Designing a minibinder against ribosomal protein bL17

The target is bL17, a protein of the large subunit of the bacterial ribosome. The site considered here spans several beta strands, the end of a helix and a long loop, and it mixes hydrophobic side chains with positively charged arginines.

The target sequence is: MRHHVKGRNFGRTKDQRTALLRSLARSLVIHERISTTEAKAKELRPIIEKLVTRARTDTVANRRLVSARLGGDDAATVKLFNTIAPRFAERAGGYTRIVKRSKIALDGRKLAYIAFVN

The starting design is a helical minibinder of 89 residues: PMSPEEKAKKEKFVKAFIEDFKELAKAFGEKVTEEQIKDLGEKFYQAAIKLAKKEGISVDKGVNKLIDETSGVARFDELQKFIEEYLQQ

This is the structural model for those sequences.
Amino acid sequence: MRHHVKGRNFGRTKDQRTALLRSLARSLVIHERISTTEAKAKELRPIIEKLVTRARTDTVANRRLVSARLGGDDAATVKLFNTIAPRFAERAGGYTRIVKRSKIALDGRKLAYIAFVN
Amino acid sequence: PMSPEEKAKKEKFVKAFIEDFKELAKAFGEKVTEEQIKDLGEKFYQAAIKLAKKEGISVDKGVNKLIDETSGVARFDELQKFIEEYLQQ
Repeated sequence: MRHHVKGRNFGRTKDQRTALLRSLARSLVIHERISTTEAKAKELRPIIEKLVTRARTDTVANRRLVSARLGGDDAATVKLFNTIAPRFAERAGGYTRIVKRSKIALDGRKLAYIAFVN
Repeated sequence: PMSPEEKAKKEKFVKAFIEDFKELAKAFGEKVTEEQIKDLGEKFYQAAIKLAKKEGISVDKGVNKLIDETSGVARFDELQKFIEEYLQQ
């Protein structure tokens, strides 16, 4: 069988990738606009939008869930619930936008901004 | 004074910077003029030159490094303040 089939069942770096995406999510919540690679921004978008949707319902259970997803980051959790999520009370998704950057990165990296709308 | 090659690189960067922030302003409703964006782009490039000199790296690497160091400074006014303060040091 081909190489990629054997990799399906073992040795996944999913926990390491999840940790990276948590760090990016914390940064996005704190700064509301970050620059990263286009690929990472596209991976981050569904994660962050699910957190915003959860944060629109402000309960102790939801705060604990969101905090755990953000790696126990109190400051990011508070900002998401108190500042960011209230902006979207009348919106069912589409809380972020990805803007591809021009090729200002002189090493050829494909960069993008990801930010909350509004 | 900058060589013709160095000046062309600065102009290419500033053009890309203007396109970046015009797209950002359109997408997110940020109220900045193109003149303000151009001015910040020029200052950003000067800050990248200063960083490159301080670290003993090429200007191109200085630009990329400054992009990385400002990745979490998302708002125009925050980036402007950061860059202007850096240039004053």

Every verdict on binding below is a prediction from scoring a modeled interface, so neither structures nor outcomes are measured. Each variant is made from the running best, initially the starting design, and compared with it. Mutations are always in the binder.

1. What does glycine in place of Ala16 do? Predicted binding is about the same, and the starting design stays. In the binder's first helix, Ala16 rests against target Ile104, while glycine only grazes that residue and Lys103. Nearby, binder Glu19 and Asp20 lose polar contacts with target Arg101 and Ser102, but Asp20 picks up Lys103, which may compensate.

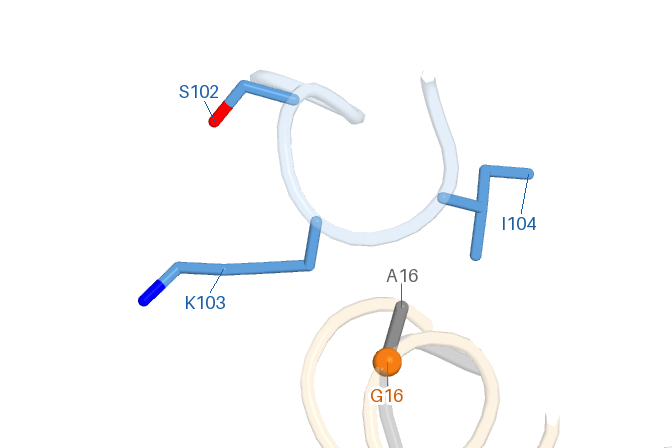
Glycine in place of Ala16 near target Ser102, Lys103 and Ile104, with the old side chain gray, the new one orange and target residues blue. These views use one predicted model apiece and draw its polar contacts as dashes; only those that persist from model to model count as bonds in the text.

2. How does the design fare with glutamine in place of Phe28 and methionine in place of Ile67? It is a poorer predicted binder. Phe28, in the first helix, lies against target Arg97, Val99, Ala115 and Val117, and Ile67, in the third, meets target Ile104 and Ala105. The variant cannot be placed reliably on the target, so disrupted hydrophobic packing is only a guess, and neither mutation can be singled out.

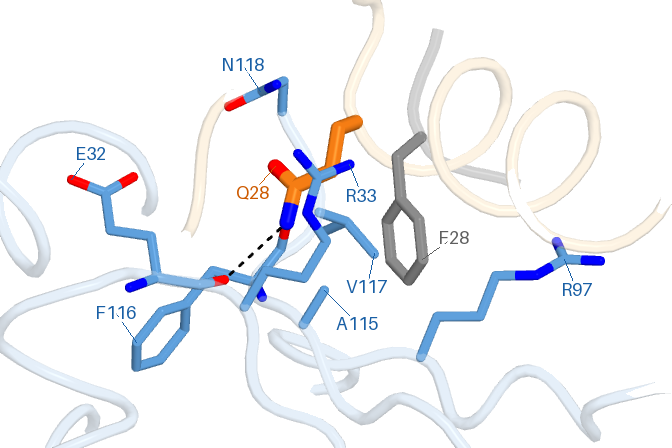
Glutamine in place of Phe28, with target residues including Arg33, Arg97, Ala115 and Val117.

3. What about tryptophan in place of Asn64? Predicted binding is weaker. From the third helix, Asn64 hydrogen bonds to the backbone of target Leu106 and touches both Leu106 and Asp107. A bulky ring may be unable to reproduce that close polar fit, though the variant's modeled position is too uncertain to tell.

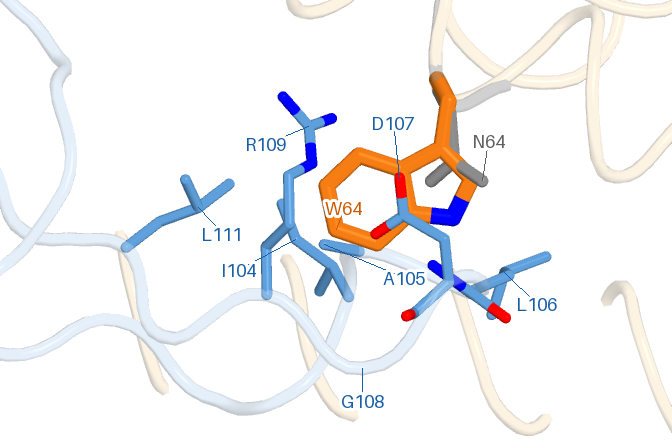
Tryptophan in place of Asn64, laid onto the earlier design's pose near target Leu106, Asp107 and Arg109.

4. What follows from alanine in place of Leu24? The result is a large predicted gain, and this variant becomes the running best. Leu24, in the first helix, touches target Arg33 and Tyr113. Alanine keeps only the Tyr113 contact, but binder Phe28 now reaches both. The smaller side chain probably makes room for the aromatic ring, outweighing a lost hydrogen bond from binder Glu19 to target Ser102.

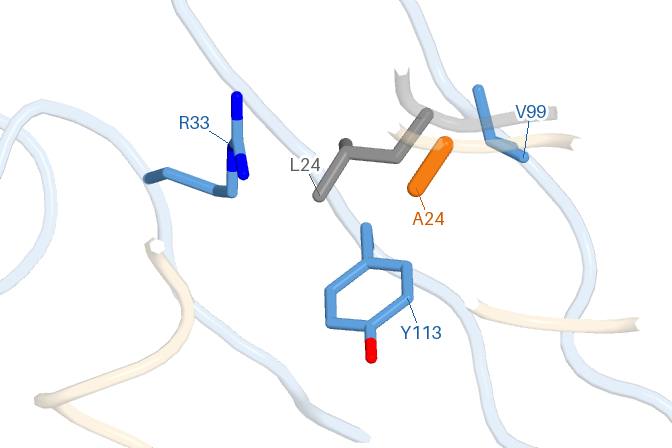
Alanine in place of Leu24, beside target Arg33, Val99 and Tyr113.

5. How does glycine in place of Ala74 compare? It is level by the score and is not kept. Ala74 sits in a binder loop against target Arg33, Ile34 and Tyr113, which glycine hardly reaches. A new contact between binder Ala27 and target Val99 may offset the missing methyl group.

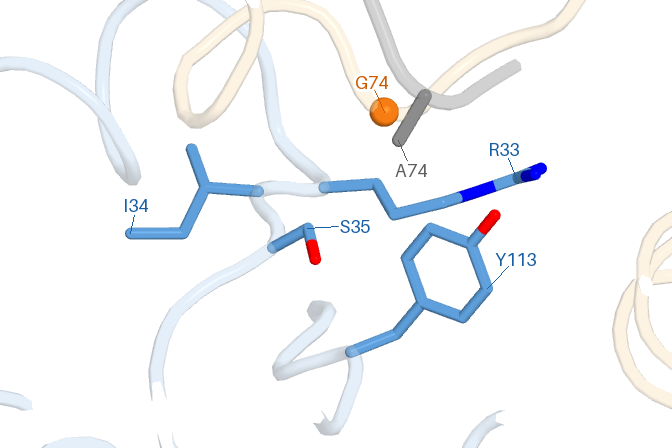
Glycine in place of Ala74, facing target Arg33, Ile34, Ser35 and Tyr113.

6. What happens with valine in place of Gly72? The mutation is predicted to stabilize the complex and is carried forward. This loop position keeps its backbone hydrogen bond to target His31 and now also sets a side chain against it, while binder Ser71 settles against target Ser35. The extra packing is a plausible source of the gain in this design.

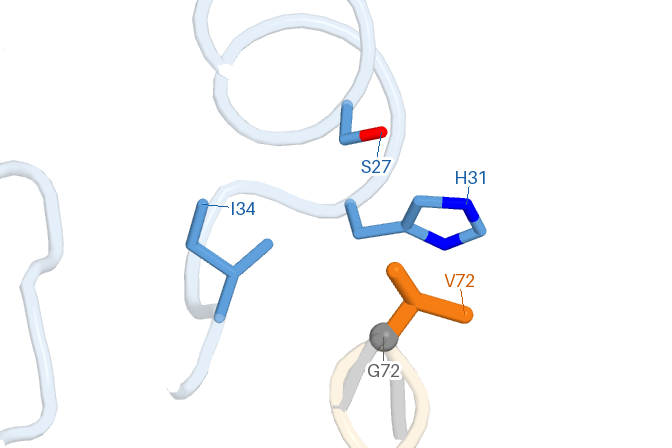
Valine in place of Gly72, near target Ser27, His31 and Ile34.

7. What does glutamine in place of Lys10 do? Predicted binding is essentially unchanged, so lysine stays. Neither side chain makes a lasting contact with the target from this part of the first helix, which probably explains why the charge matters little.

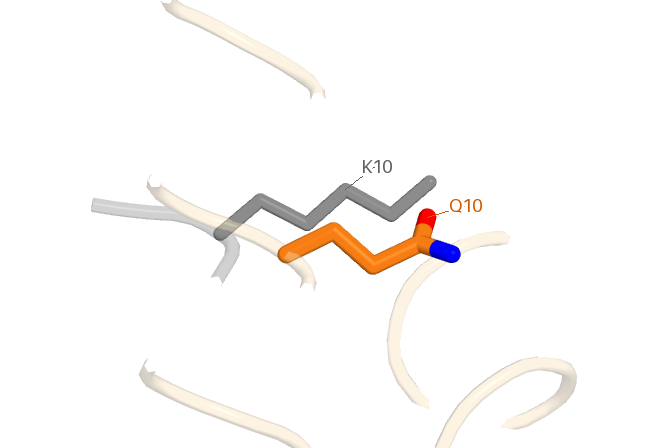
Glutamine in place of Lys10, with no target residue close enough to draw.

8. What comes of glutamine in place of Glu30 together with threonine in place of Ser71? The pair brings a large predicted loss. Both are loop positions. The salt bridge from Glu30 to target Arg33 becomes a hydrogen bond, while threonine retains serine's packing and backbone pairing with target Ser35. Either the lost charge or threonine's branching beside the backbone could be costly, and this variant cannot separate them.

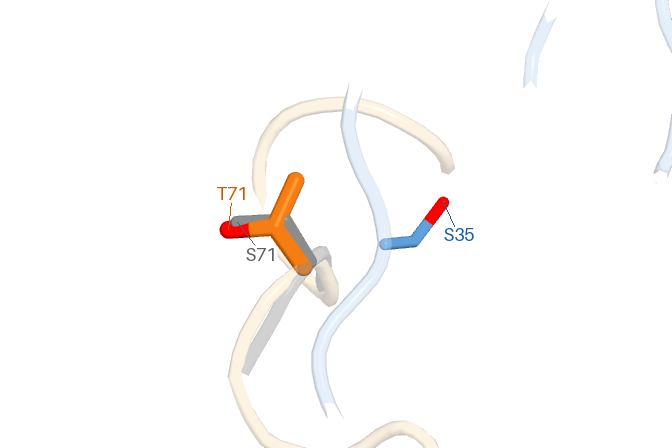
Threonine in place of Ser71, next to target Ser35.

9. How does the design fare with glutamine in place of Phe21 and valine in place of Ala74? It is a better predicted binder, and both mutations join the running best. In the first helix, Phe21 only brushes target Tyr113, whereas glutamine hydrogen bonds to it. Valine meets target Arg33, Ile34 and Tyr113 as alanine does, with more hydrophobic surface. Elsewhere, binder Asp20 gains a salt bridge to target Arg101, and the third helix adds contacts with target Ala105 and Leu106, as those with Lys103 fall away. Either mutation or both may be responsible.

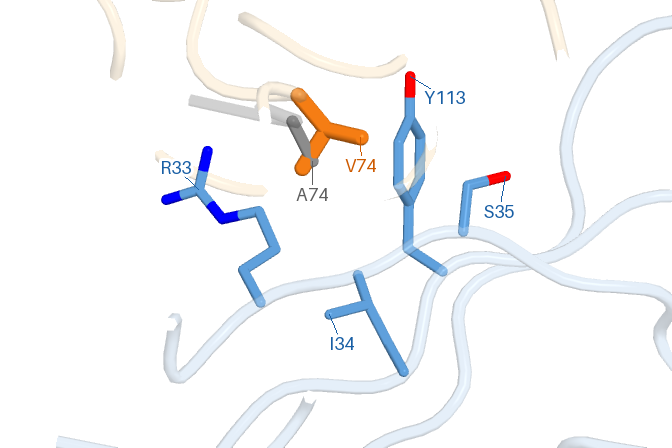
Valine in place of Ala74, facing target Arg33, Ile34, Ser35 and Tyr113.

10. What about asparagine in place of Val72? The two are comparable by the score, and valine remains. Asparagine preserves both the backbone hydrogen bond and the packing with target His31, suggesting that this contact does not require a hydrophobic side chain.

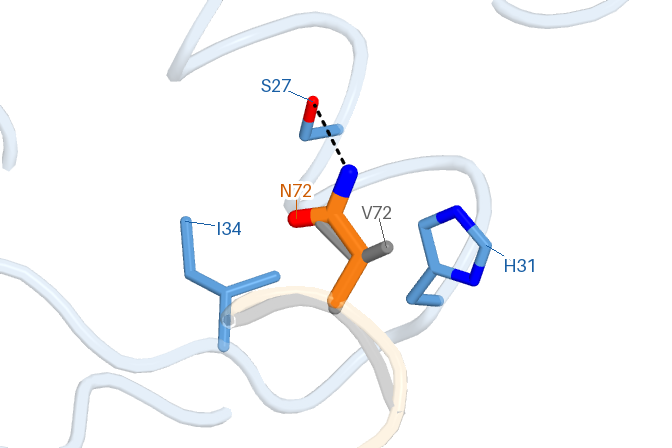
Asparagine in place of Val72, near target Ser27, His31 and Ile34.

11. And glycine in place of Val72? Predicted binding is about the same, and the running best keeps valine. Glycine gives up the packing against target His31 but holds the backbone hydrogen bond. This reverses the mutation of variant 6 without a matching loss, so the side chain's value may depend on the surrounding design. The contacts do not explain the difference.

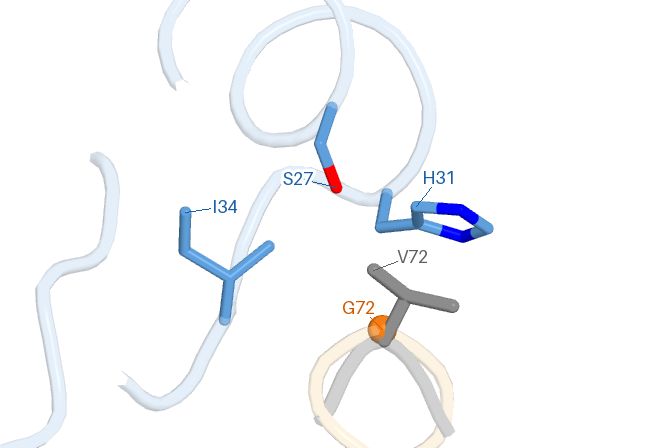
Glycine in place of Val72, near target Ser27, His31 and Ile34.

12. What follows from asparagine in place of Ser71? There is no clear predicted change, and serine stays. The backbone pairing with target Ser35 persists, and the larger side chain adds a contact with that residue to no evident benefit.

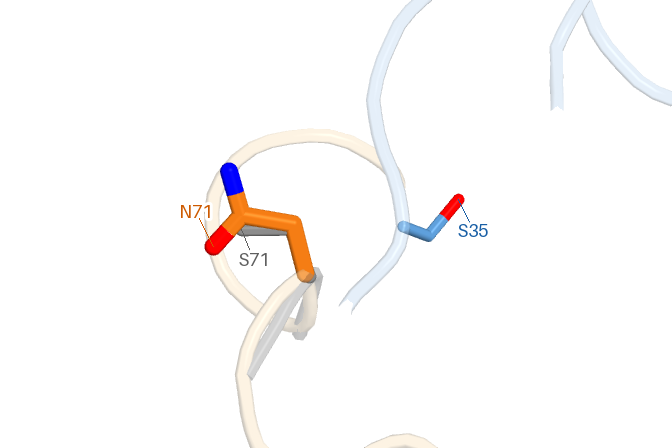
Asparagine in place of Ser71, next to target Ser35.

13. What happens with lysine in place of Phe17 and glutamine in place of Glu30? The variant roughly ties by the score and is not adopted. In the first helix, Phe17 leans on target Ile104, whereas lysine puts a positive charge near target Arg101. Gln30 gives up the salt bridge to target Arg33, and binder Gln21 loses its hydrogen bond to target Tyr113. These changes look unfavorable and leave the tie unexplained. The result hints that threonine matters in variant 8, although the designs differ in other ways.

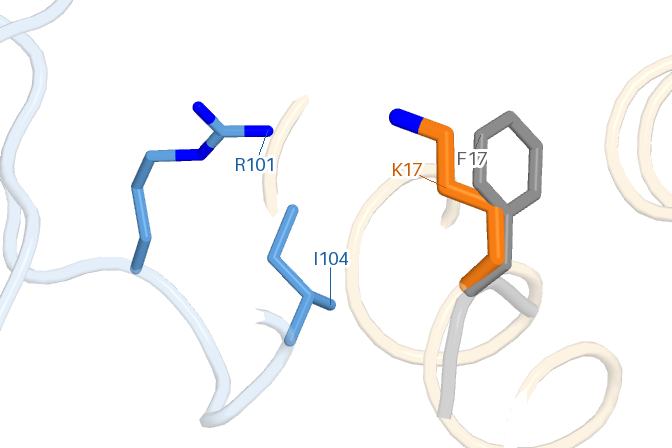
Lysine in place of Phe17, near target Arg101 and Ile104.

14. What comes of phenylalanine in place of Glu23 with glutamine in place of Phe28? Predicted binding is far weaker. Position 23, in the first helix, trades a hydrogen bond to target Ser102 for contact with Val99. Phe28 spans target Arg33, Arg97, Val99, Tyr113 and Ala115, while glutamine touches and hydrogen bonds to Arg33 alone. Uncovering that patch is a likely cost, though the two mutations are not separated here.

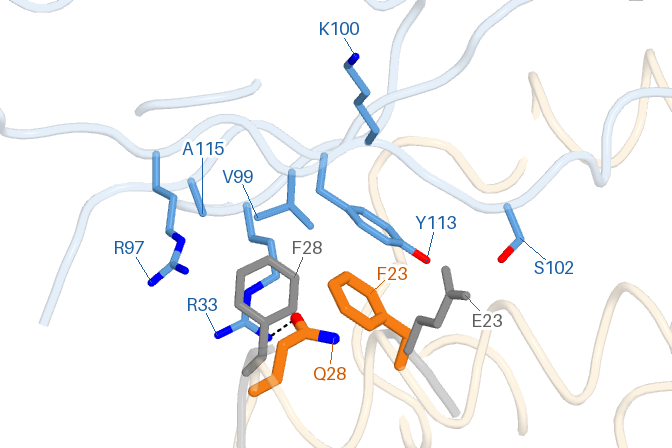
Glutamine in place of Phe28 and phenylalanine in place of Glu23, with target residues including Arg33, Val99, Ser102 and Tyr113.

15. How does serine in place of Phe28 compare? It is far inferior by the score. Serine hydrogen bonds to target Arg33 but leaves the rest of the patch bare, and binder Arg75 also stops packing against Arg33. A new hydrogen bond from binder Asp20 to target Tyr113 does not make up for this. The single mutation isolates position 28, where a broad ring appears to suit the target's nonpolar side chains and the hydrocarbon stems of its arginines.

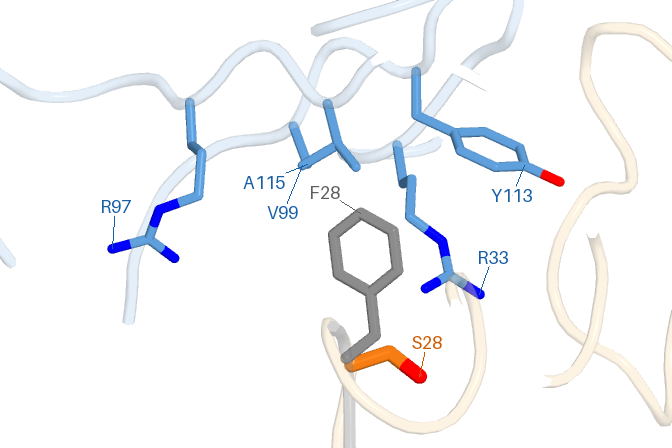
Serine in place of Phe28, facing target Arg33, Arg97, Val99, Tyr113 and Ala115.

16. What does phenylalanine in place of Val74 do? It is predicted to destabilize the complex severely. Valine nestles among target Arg33, Ile34 and Tyr113, whereas the ring lies against His31 and Arg33. The new residue makes a backbone hydrogen bond to Arg33, but neighboring binder Arg75 loses its contacts with target His31 and Arg33. The ring seems too large for valine's niche and probably shifts the loop.

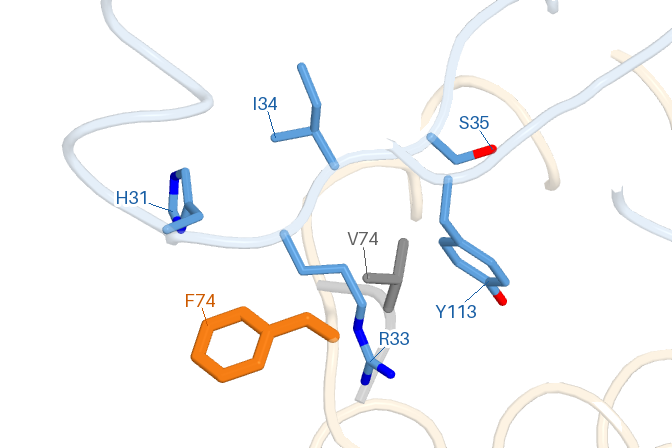
Phenylalanine in place of Val74, with target His31, Arg33, Ile34, Ser35 and Tyr113.

17. How does the design fare with leucine in place of Ala24 and asparagine in place of Glu30? It is a poorer predicted binder. Leucine touches target Tyr113 as alanine does, but binder Phe28 loses that contact, even as binder Asp20 gains it. Asn30 has no steady partner to replace the salt bridge with target Arg33. Crowding at position 24 would agree with variant 4, though the lost bridge may also contribute.

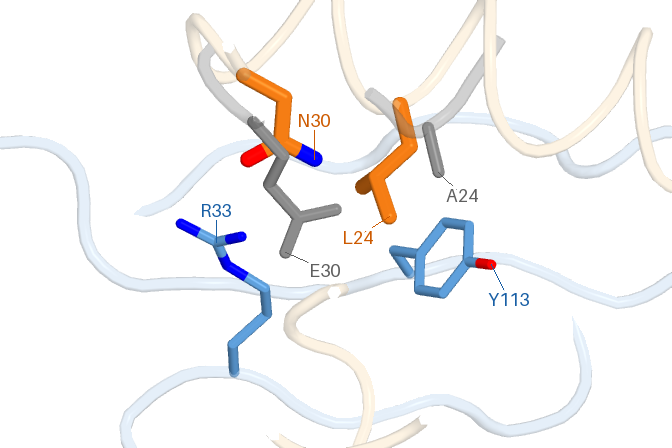
Leucine in place of Ala24 and asparagine in place of Glu30, near target Arg33 and Tyr113.

18. What about alanine in place of Ser71? Predicted binding holds about steady, and serine is retained. The hydrogen bond to target Ser35 runs from backbone to backbone and survives the mutation, so the binder's hydroxyl group appears dispensable.

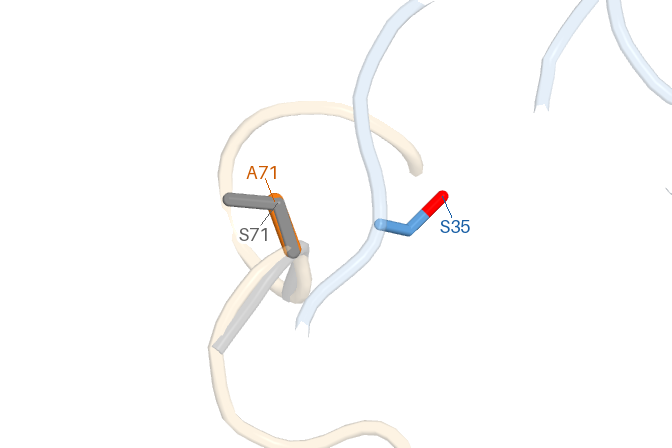
Alanine in place of Ser71, next to target Ser35.

19. What follows from leucine in place of Val74? It gives a predicted loss, so valine stays. Leucine keeps the contacts with target Arg33, Ile34 and Tyr113, reaches Ser35 and adds a backbone hydrogen bond to Arg33. Binder Asp20 and Ser71 gain contacts too, but binder Arg75 no longer rests against target Arg33. As with phenylalanine, extra bulk may strain the loop, and more contacts need not mean a better fit.

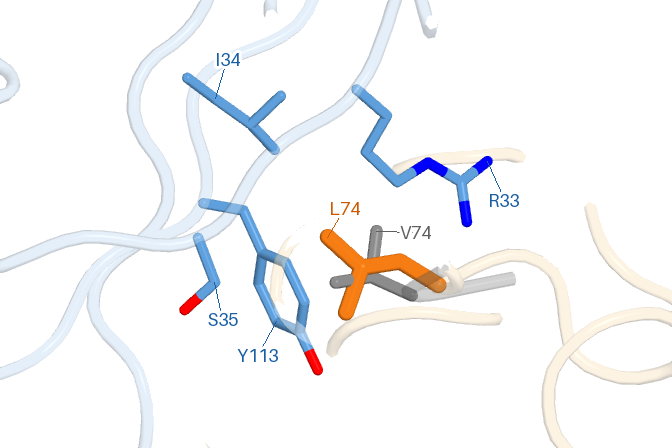
Leucine in place of Val74, facing target Arg33, Ile34, Ser35 and Tyr113.

The best design overall is variant 9, a far better predicted binder than the start, with a confidently modeled interface. It carries glutamine in place of Phe21, alanine in place of Leu24, valine in place of Gly72 and valine in place of Ala74.

Its sequence is: PMSPEEKAKKEKFVKAFIEDQKEAAKAFGEKVTEEQIKDLGEKFYQAAIKLAKKEGISVDKGVNKLIDETSVVVRFDELQKFIEEYLQQ

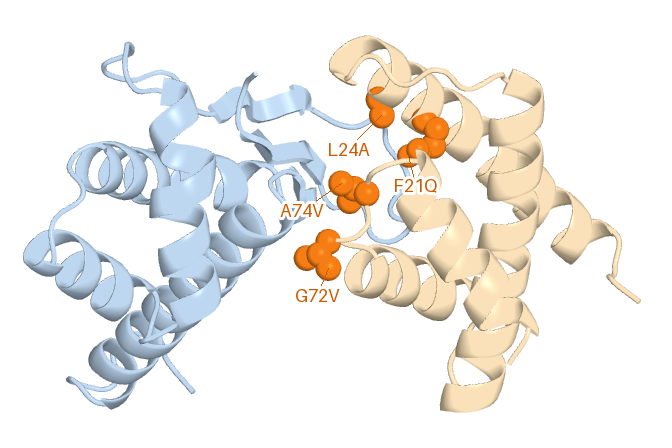
The whole final complex, with the target pale blue, the binder pale orange and the side chains that differ from the start as orange spheres.

Against this target, the predictions favor well-fitted hydrophobic packing over the strands. That means phenylalanine at binder position 28, covering the patch around target Val99 and Tyr113, and a small alanine at 24 that appears to leave it room. At binder position 74 they favor a compact side chain, with valine doing best alongside a glutamine at 21 that hydrogen bonds to target Tyr113.

Binder positions 71 and 72 hold target Ser35 and His31 through backbone hydrogen bonds and accept several side chains. In the final model, binder Phe13, Phe17, Val63, Asn64 and Ile67 line the target loop around Ile104 and Leu106. Binder Asp20, Glu30 and Asp68 pair with target Arg101, Arg33 and Arg109, respectively, though no variant isolates the worth of those salt bridges.

The predictions argue against a small polar residue at binder position 28, leucine at 24, tryptophan at 64, and leucine or phenylalanine at 74. Glutamine at 28 and threonine at 71 are also suspect, though each appears only alongside a second mutation.